# Side-chain changes in a minibinder for a Psychrobacter dioxygenase beta subunit

The starting design was a helical, 79-residue minibinder that lay against the beta subunit of a Psychrobacter aromatic-ring-hydroxylating dioxygenase. All structures and binding changes here were computed, not measured.

Target: MSNDIYVSVSAFIDYENDLLDAKQYDQWLPLWQADGVYVVPIDTSDDDYVSRLNYAYDDADMRRMRVARLMSGESVSVESNGGTIRLTSRLRVNETENNIIEARCALLINESRLGVLKQYVANIDYKLVPNGDSFVIKQKVVKLINAEDYLRTISYIL

Starting binder: SLEKLRIFLITTILEFEGNEENKKEEIELIKKRVKRLKGLSETEKKIIDSVIEFLEEVAKNPEIEYSPDLVLDTIFEKN

Backbone model:
């Protein structure tokens, strides 16, 4: 794995995190491959996510619908809108034979809402496809480790 | 498991509530999502069907007030 691909993937993930923390969801949607899937599993017994219970298994239509819900809630009340800081670390990148780049990292999200802090912790698995000088997301799997604290936040994009 | 199913269903109800304008479309997406699930017991299928029927009723009658947790408690207890 070359240092160039590691740096490029790191920059892409940092950019996605910037967009999500800034709530720029209209810029987040184009990051996806048309057939890409956003997955937040409930059942992690195997990786057949399409057949298992998930908090989210979003194709393109469902991602747009999730964004619409989030943007509607953002316009209702400033005081109901939470701020987030996303931290990712321990990035590992593996280039596969199928022009798919596999990346994994840890995720910590701190959300502040109405004076209450919540922390969301997960491992993320990405499948990325090169696209010009950047990437598009073929799959993003967010494996939460303290799920019961996350029910309201699952409507969010992690 | 029934515990994981409850988590899935509470999440589903909350997403349904968040879709103020297109509740019928949300129900069709929920049905599509449910169809792809494999390995469900007959009890789990009945629970899912009951939740979908409830959400269809809410879509027809938006003035219905309900608690997602209480609705799920009732449906799970009956099955």
């Amino acid at each position: 794995m070359s240092n160039d691909i590691y740096v490029s993937v790191s920059a892409f993930i940092d950019y996605e995190n910037d967009l999500l923390d800034a709530k720029q969801y209209d810029q987040w949607l184009p990051l996806w491959q048309a057939d890409g899937v956003y997955v937040v599993p409930i059942d992690t017994s195997d990786d057949d996510y399409v057949s298992r219970l998930n908090y989210a298994y979003d194709d393109a239509d469902m991602r747009r619908m999730r964004v619409a819900r989030l943007m509607s809630g953002e316009s209702v009340s400033v005081e109901s809108n939470g701020g987030t800081i996303r931290l990712t670390s321990r990035l590992r990148v593996n280039e596969t034979e199928n022009n798919i780049i596999e990346a994994r990292c840890a995720l910590l999200i701190n959300e502040s809402r109405l004076g209450v802090l919540k922390q969301y912790v997960a491992n993320i698995d990405y499948k990325l496809v090169p696209n010009g000088d950047s990437f598009v997301i073929k799959q993003k799997v967010v494996k939460l480790i303290n799920a019961e604290d996350y029910l309201r936040t699952i409507s969010y994009i992690l | 498991s029934l515990e994981k199913l409850r988590i899935f269903l509470i999440t589903t109800i909350l997403e349904f509530e968040g879709n103020e304008e297109n509740k019928k479309e949300e129900i069709e997406l929920i049905k599509k999502r449910v169809k792809r699930l494999k390995g469900l017991s007959e009890t789990e299928k009945k629970i899912i069907d009951s939740v979908i029927e409830f959400l269809e009723e809410v879509a027809k009658n938006p003035e219905i007030e309900y608690s997602p947790d209480l609705v799920l408690d009732t449906i799970f207890e009956k099955n």

The binder's helix 1 packed against the target's Ile42, Leu53, Tyr55 and Leu151 and formed salt bridges with Asp43 and Arg66. Helix 2 covered the target's Met62 and Met65 and paired with Arg69, while the following loop ran along Ser51, Arg52 and Leu53. Each mutant was built on, and compared with, the best design so far, called the parent.

## L37G

The binder's Leu37, in the loop after helix 2, rested on the target's Arg52 and Leu53. With glycine there, the prediction was a large loss of binding. No reliable pose emerged, probably because glycine removed a hydrophobic contact and loosened the loop.

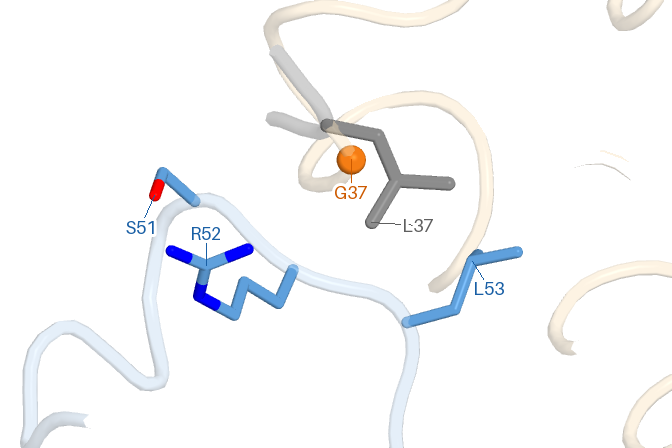
L37G near the target's Ser51, Arg52 and Leu53, with the old side chain gray, the new orange and target residues blue. These views use one predicted model apiece and draw its polar contacts as dashes; only those that persist from model to model count as bonds in the text.

## L14I

Leu14, on the binder's helix 1, only grazed the target's Leu151. When it became isoleucine, predicted affinity held about steady. Ile14 found no lasting partner, though the binder's Asn22 picked up the target's Met65. Swapping isomers at a marginal contact apparently mattered little, and Leu14 stayed.

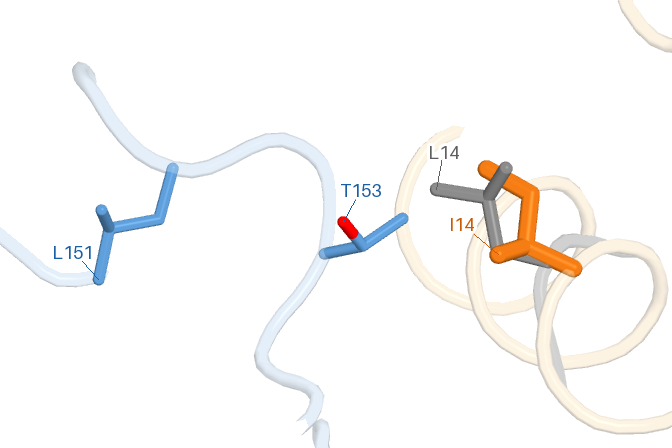
L14I beside the target's Leu151 and Thr153.

## K4R

The binder's Lys4, early in helix 1, packed against the target's Ile42 and Asp43, forming a salt bridge with the latter. The arginine mutant had higher predicted affinity and became the parent. Arg4 kept those contacts and added a salt bridge to the target's Glu148, suggesting that its broad guanidinium group could serve both acids.

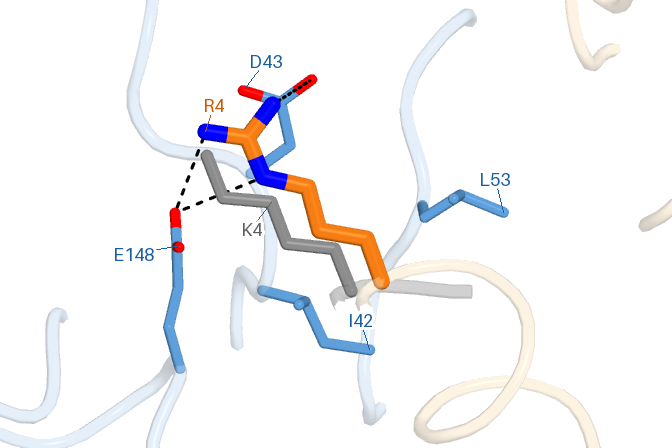
K4R with the target's Ile42, Asp43, Leu53 and Glu148.

## I7F/E25R/R36Q/L37A

In the parent, Ile7 touched the target's Ile42, Tyr55 and Glu148; Glu25 met Arg64 and Met65; Arg36 lay on Val50 and Tyr57; and Leu37 on Arg52 and Leu53. Following these changes, the binder was predicted to bind far less tightly. It had no dependable pose. Shortening Leu37 and placing a positive charge opposite the target's Arg64 were plausible causes, but neither was isolated.

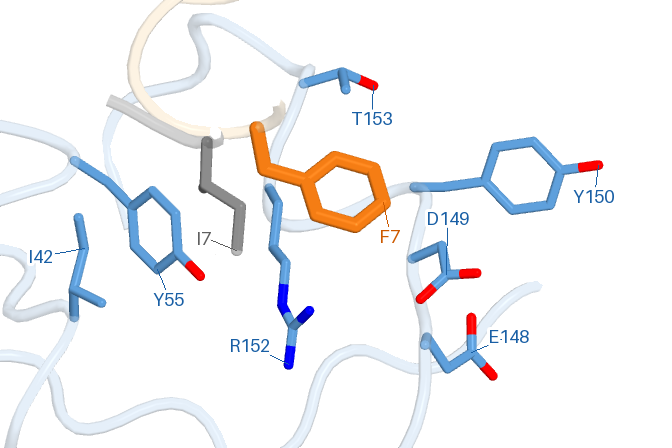
I7F near the target's Ile42, Tyr55, Glu148 and Tyr150.

## L37E

Here glutamate replaced the binder's Leu37 against the target's Arg52 and Leu53. The computed result was a steep drop in binding. Glu37 still packed there and hydrogen-bonded to both backbones, but the binder's Arg36 lost the target's Val50, and Lys38 lost Ser51. Together with the glycine result, this suggested that a hydrophobic side chain seated the loop.

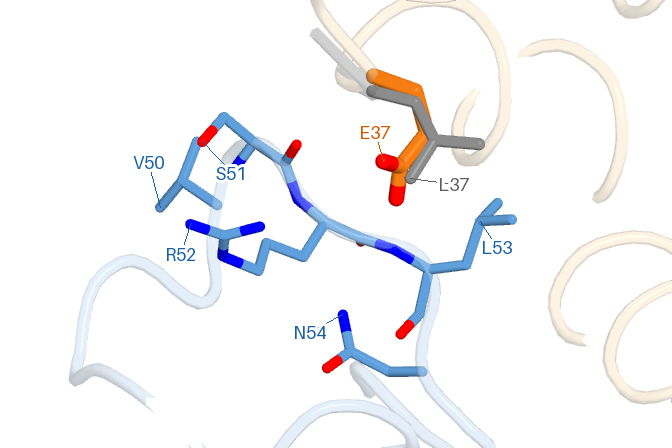
L37E beside the target's Val50 through Asn54.

## T11W/L14Q/R36I/D69Q

The binder's Thr11 touched the target's Tyr55, and Arg36 touched Val50 and Tyr57. Leu14 packed on the target's Arg152, which also formed a salt bridge with Asp69 of the binder's helix 4. With all four replaced, predicted affinity fell sharply.

Trp11 spread across the target's Tyr55, Leu151, Thr153 and Ile154, and Gln14 hydrogen-bonded to the Leu151 backbone. However, Ile36 barely reached the target, Gln69 had no steady partner, and the binder's Glu15 lost the target's Arg69. The lost charge pairs may have outweighed the new packing.

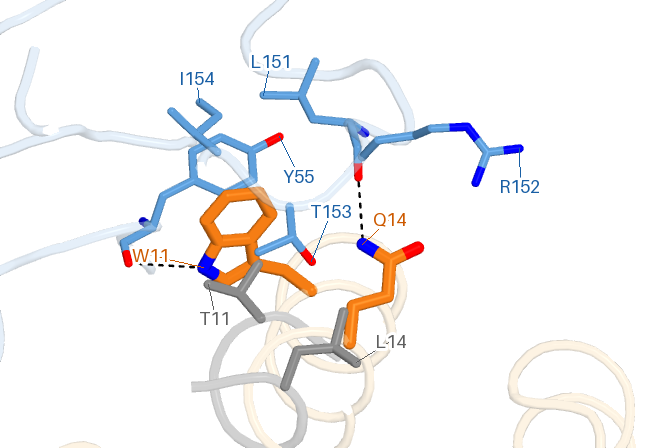
T11W and L14Q near the target's Tyr55 and Leu151 through Ile154.

## E15Y

Glu15, on the binder's helix 1, formed salt bridges with the target's Arg66 and Arg69. The tyrosine mutant's modelled affinity was far below the parent's. Tyr15 lay against the target's Met62 and Arg69, its backbone hydrogen-bonding to the latter, while the binder's Glu26 lost its own bridge to Arg69. In this setting, the ring apparently could not repay the lost charge pairing.

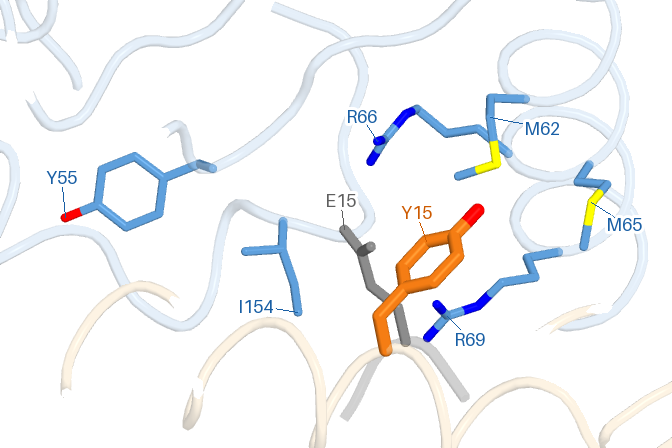
E15Y among the target's Tyr55, Met62, Arg66 and Arg69.

## F8G/E15F/E26D/D69T

The binder's Phe8 packed against the target's Leu53, while Glu15, Glu26 and Asp69 paired with the target's Arg66, Arg69 and Arg152. After these changes, much weaker binding was expected. No convincing pose remained. Stripping a hydrophobic contact while removing or shortening those acids probably cost too much, though the blame could not be divided.

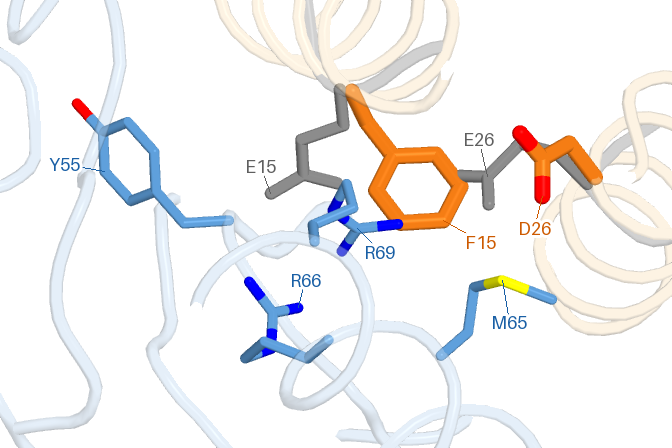
E15F and E26D, laid onto the parent's pose, near the target's Tyr55, Met65, Arg66 and Arg69.

## R33K

Arg33, on the binder's helix 2, hydrogen-bonded to the backbone of the target's Val50 and Arg52 and leaned on Tyr57. Lysine brought essentially no change in predicted binding. Lys33 gave up those contacts and touched the target's Met62, so the hydrogen bonds seemed dispensable. The parent kept arginine.

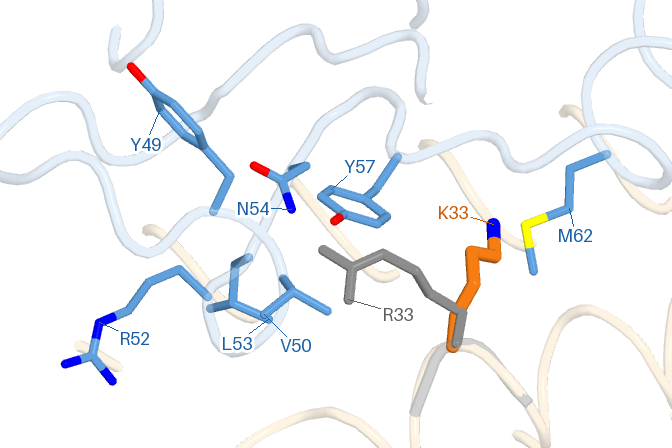
R33K with the target's Val50, Arg52, Tyr57 and Met62.

## T11I

The binder's Thr11 sat on helix 1 against the target's Tyr55. On changing it to isoleucine, computed affinity fell. Ile11 added the target's Ile154, but the binder's Arg4 lost its bridge to Glu148, and Ile7 lost Ile42 and Glu148. The extra bulk may have nudged the helix out of place.

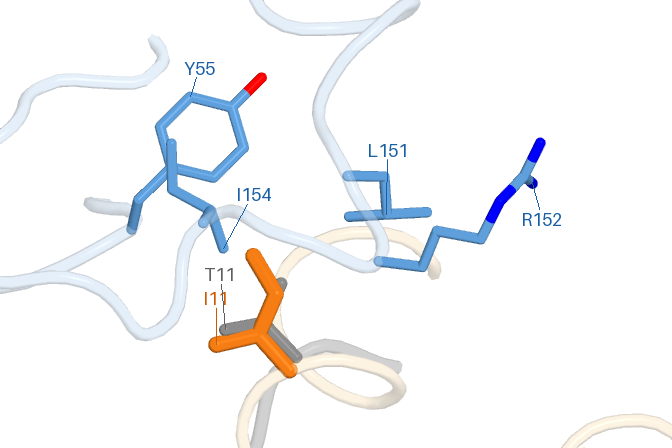
T11I near the target's Tyr55, Leu151, Arg152 and Ile154.

## N22E

Asn22, in the binder's loop between helices 1 and 2, touched the target's Met65. The glutamate mutant showed reduced predicted affinity. Glu22 hardly reached Met65, the binder's Thr11 lost the target's Tyr55, and Glu15 and Asn19 stopped packing on Arg69. Asparagine may have helped shape this turn.

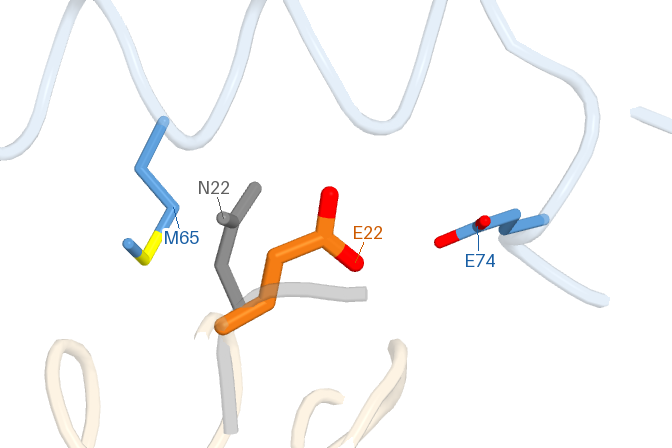
N22E near the target's Met65 and Glu74.

## G18Q

The binder's Gly18, late in helix 1, barely brushed the target's Arg69. Following G18Q, the binder was predicted to bind more tightly, and this mutant became the parent. Gln18 packed against Arg69, while the binder's Ile10 reached the target's Arg152 and Thr11 hydrogen-bonded to its backbone. Glutamine probably filled a gap and, favoring helices more than glycine does, steadied this one.

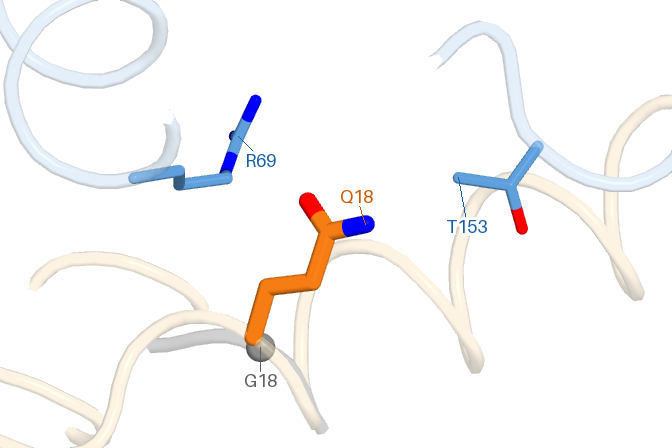
G18Q beside the target's Arg69 and Thr153.

## L29A

Leu29, on the binder's helix 2, lay over the target's Met62 and Met65. Trimming it to alanine left predicted binding about the same. Ala29 still touched both methionines, suggesting that a methyl group sufficed, while helix 1 traded some contacts for others. The parent was retained.

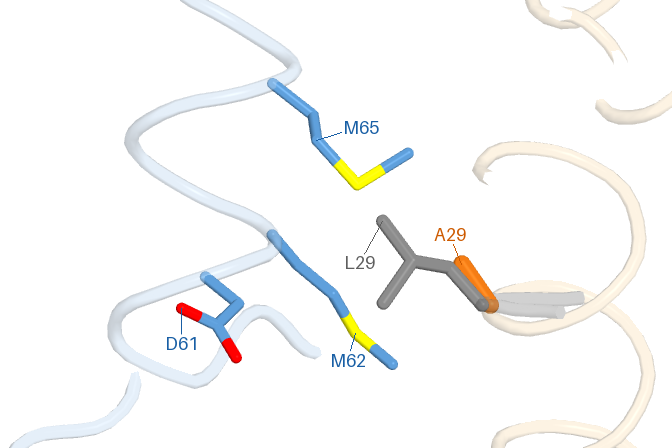
L29A with the target's Asp61, Met62 and Met65.

## T11W

The binder's Thr11 now both touched the target's Tyr55 and hydrogen-bonded to the Arg152 backbone. With tryptophan as the sole change, modelled affinity plunged. Trp11 bonded to the Tyr55 backbone and packed on Tyr55, Leu151 and Ile154, but the binder's Arg33 lost its hydrogen bonds to the target's backbone. As with isoleucine, a larger residue seemed to disturb the overall fit.

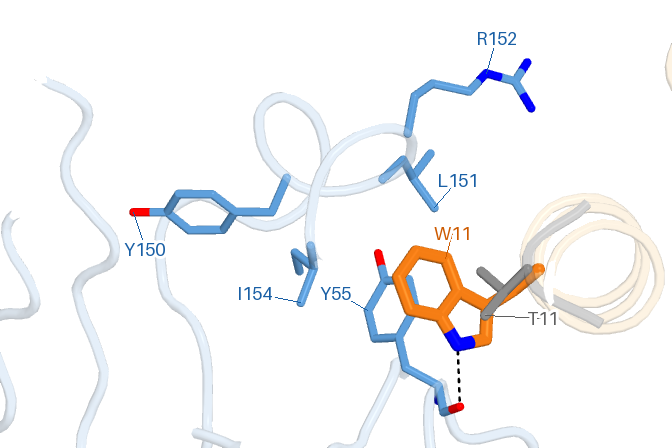
T11W among the target's Tyr55, Leu151, Arg152 and Ile154.

## L14K/E15A/Q18N/L29M

The binder's Leu14 touched the target's Arg152 and Thr153, Glu15 paired with Arg66 and Arg69, Gln18 lay on Arg69, and Leu29 covered Met62 and Met65. This mutant's predicted affinity was far lower than the parent's. Met29 kept both methionines, but Lys14 and Asn18 scarcely touched the target, and Ala15 met only Ile154. Abandoning the target's arginines was a likely cause, though no single change could be blamed.

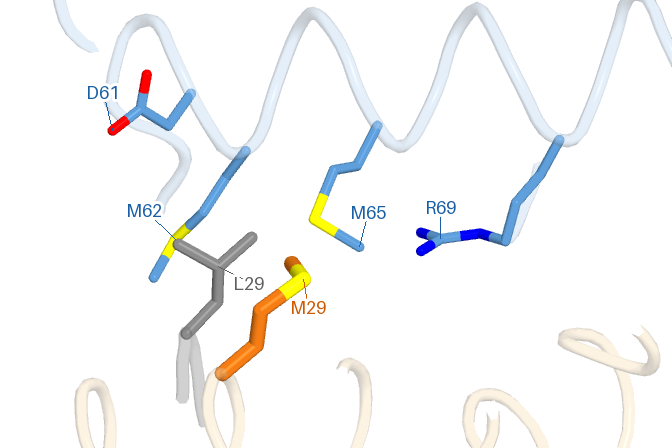
L29M near the target's Asp61, Met62, Met65 and Arg69.

## L14P

Proline replaced the binder's Leu14, which had packed against the target's Arg152 and Thr153. Afterwards, the binder was expected to bind less tightly. Pro14 only skimmed the target's Arg69, the binder's Thr11 lost its bond to Arg152, and Glu15 lost its bridge to Arg66. Lacking a backbone NH, proline probably distorted helix 1.

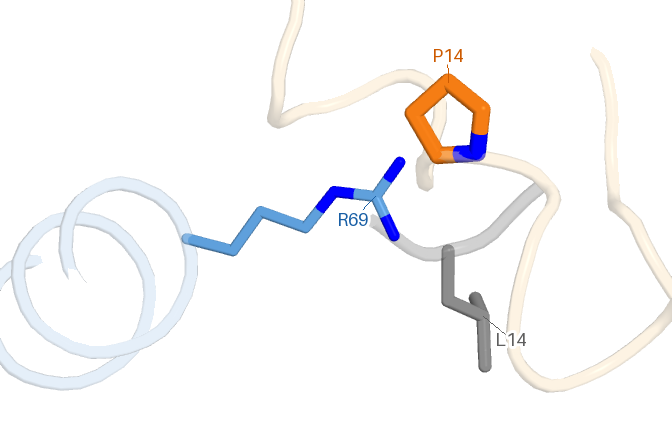
L14P near the target's Arg69, with the old binder laid onto the new pose.

## R4K/I7L/E15Y/L29A

In this parent, Arg4 contacted the target's Ile42 and Asp43, though no longer Glu148. Ile7 touched Ile42, Tyr55 and Glu148, Glu15 paired with Arg66 and Arg69, and Leu29 covered Met62 and Met65. Together, the changes improved predicted binding and were all carried forward.

Lys4 and Ala29 kept their predecessors' partners, and Leu7 held Ile42 and Tyr55. Tyr15 hydrogen-bonded to the target's Arg66 and the Tyr55 backbone while packing against Arg66, Arg69 and Ile154, and the binder's Glu25 gained a bridge to Arg64. E15Y alone had fared badly on an earlier parent, so Gln18 or the accompanying changes may have let the ring settle differently. No individual change could take the credit.

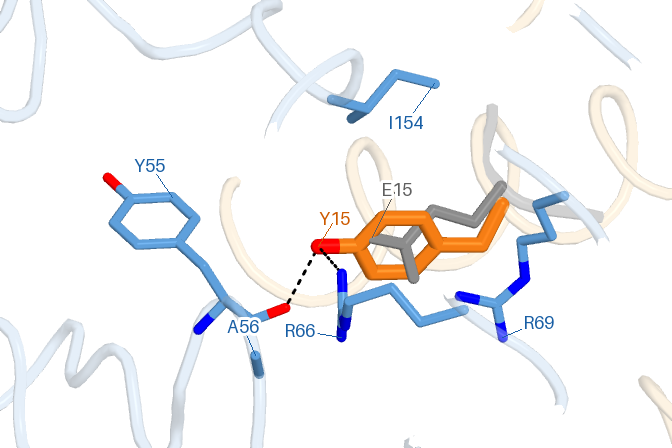
E15Y with the target's Tyr55, Ala56, Arg66, Arg69 and Ile154.

## K38R

The binder's loop residue Lys38 touched the target's Ser51 and shared a backbone-to-backbone hydrogen bond with it. With arginine substituted, computed affinity stayed roughly level. Arg38 made the same contacts, as would be expected for a main-chain interaction, and the parent kept lysine.

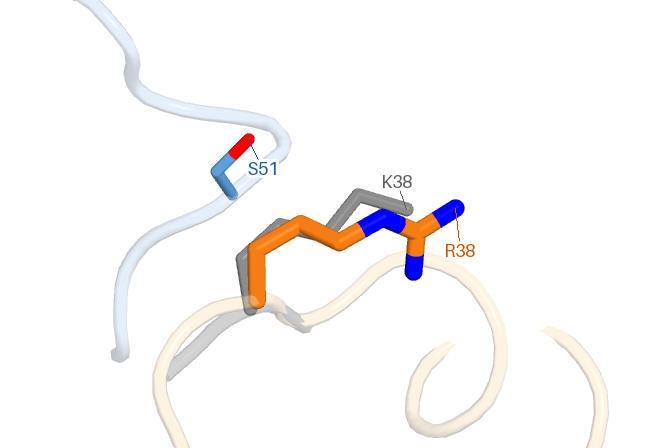
K38R beside the target's Ser51.

## E26M

Glu26, on the binder's helix 2, packed against the target's Met65 and formed a salt bridge with Arg69. The methionine mutant had lower predicted affinity. Met26 touched Met62 and Met65 but could not pair with Arg69, and the binder's Ala29 lost Met65. The charge was evidently worth more than the added hydrophobic contact.

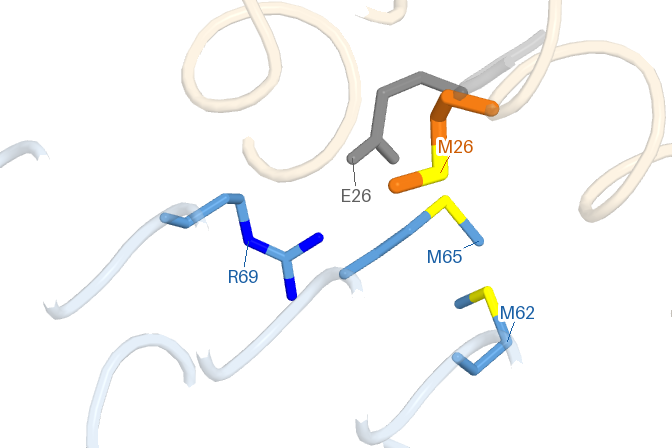
E26M with the target's Met62, Met65 and Arg69.

## What the predictions favor for this target

The best design was the R4K/I7L/E15Y/L29A mutant, which differed from the start by I7L/E15Y/G18Q/L29A. It had a confidently modelled interface and far better predicted binding than the starting design.

Final binder: SLEKLRLFLITTILYFEQNEENKKEEIEAIKKRVKRLKGLSETEKKIIDSVIEFLEEVAKNPEIEYSPDLVLDTIFEKN

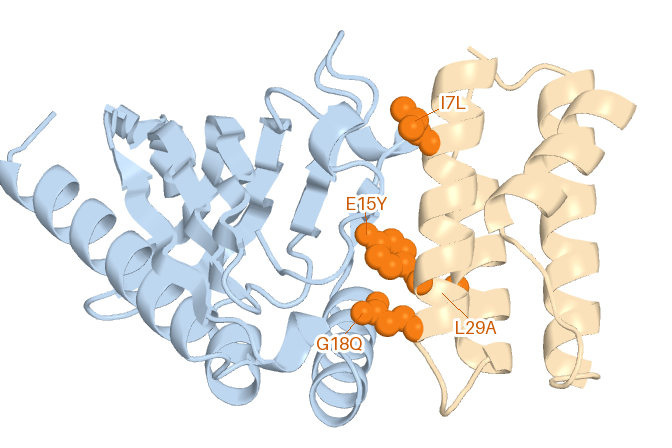
The final complex, with the target pale blue, the binder pale orange and side chains that differ from the start as orange spheres.

The predictions favored a binder with leucine at 37 against the target's Arg52 and Leu53, and a small threonine at 11 against Tyr55. The best design also covered the target's Ile42, Leu53 and Tyr55 with hydrophobic residues at 5, 7 and 8, and faced Asp43 with a basic residue at 4.

The target's Arg69 was best served by glutamine at binder position 18 and glutamate at 26. Position 15 suited glutamate or, in the right surroundings, tyrosine. Acids at binder positions 25 and 69 paired with the target's Arg64 and Arg152, though neither was tested alone. Alanine sufficed at 29, and either basic residue served at 33 and 38.

The changes to avoid were glycine or glutamate at 37, extra bulk at 11, proline at 14, glutamate at 22, and trading the salt bridge at 26 for hydrophobic packing.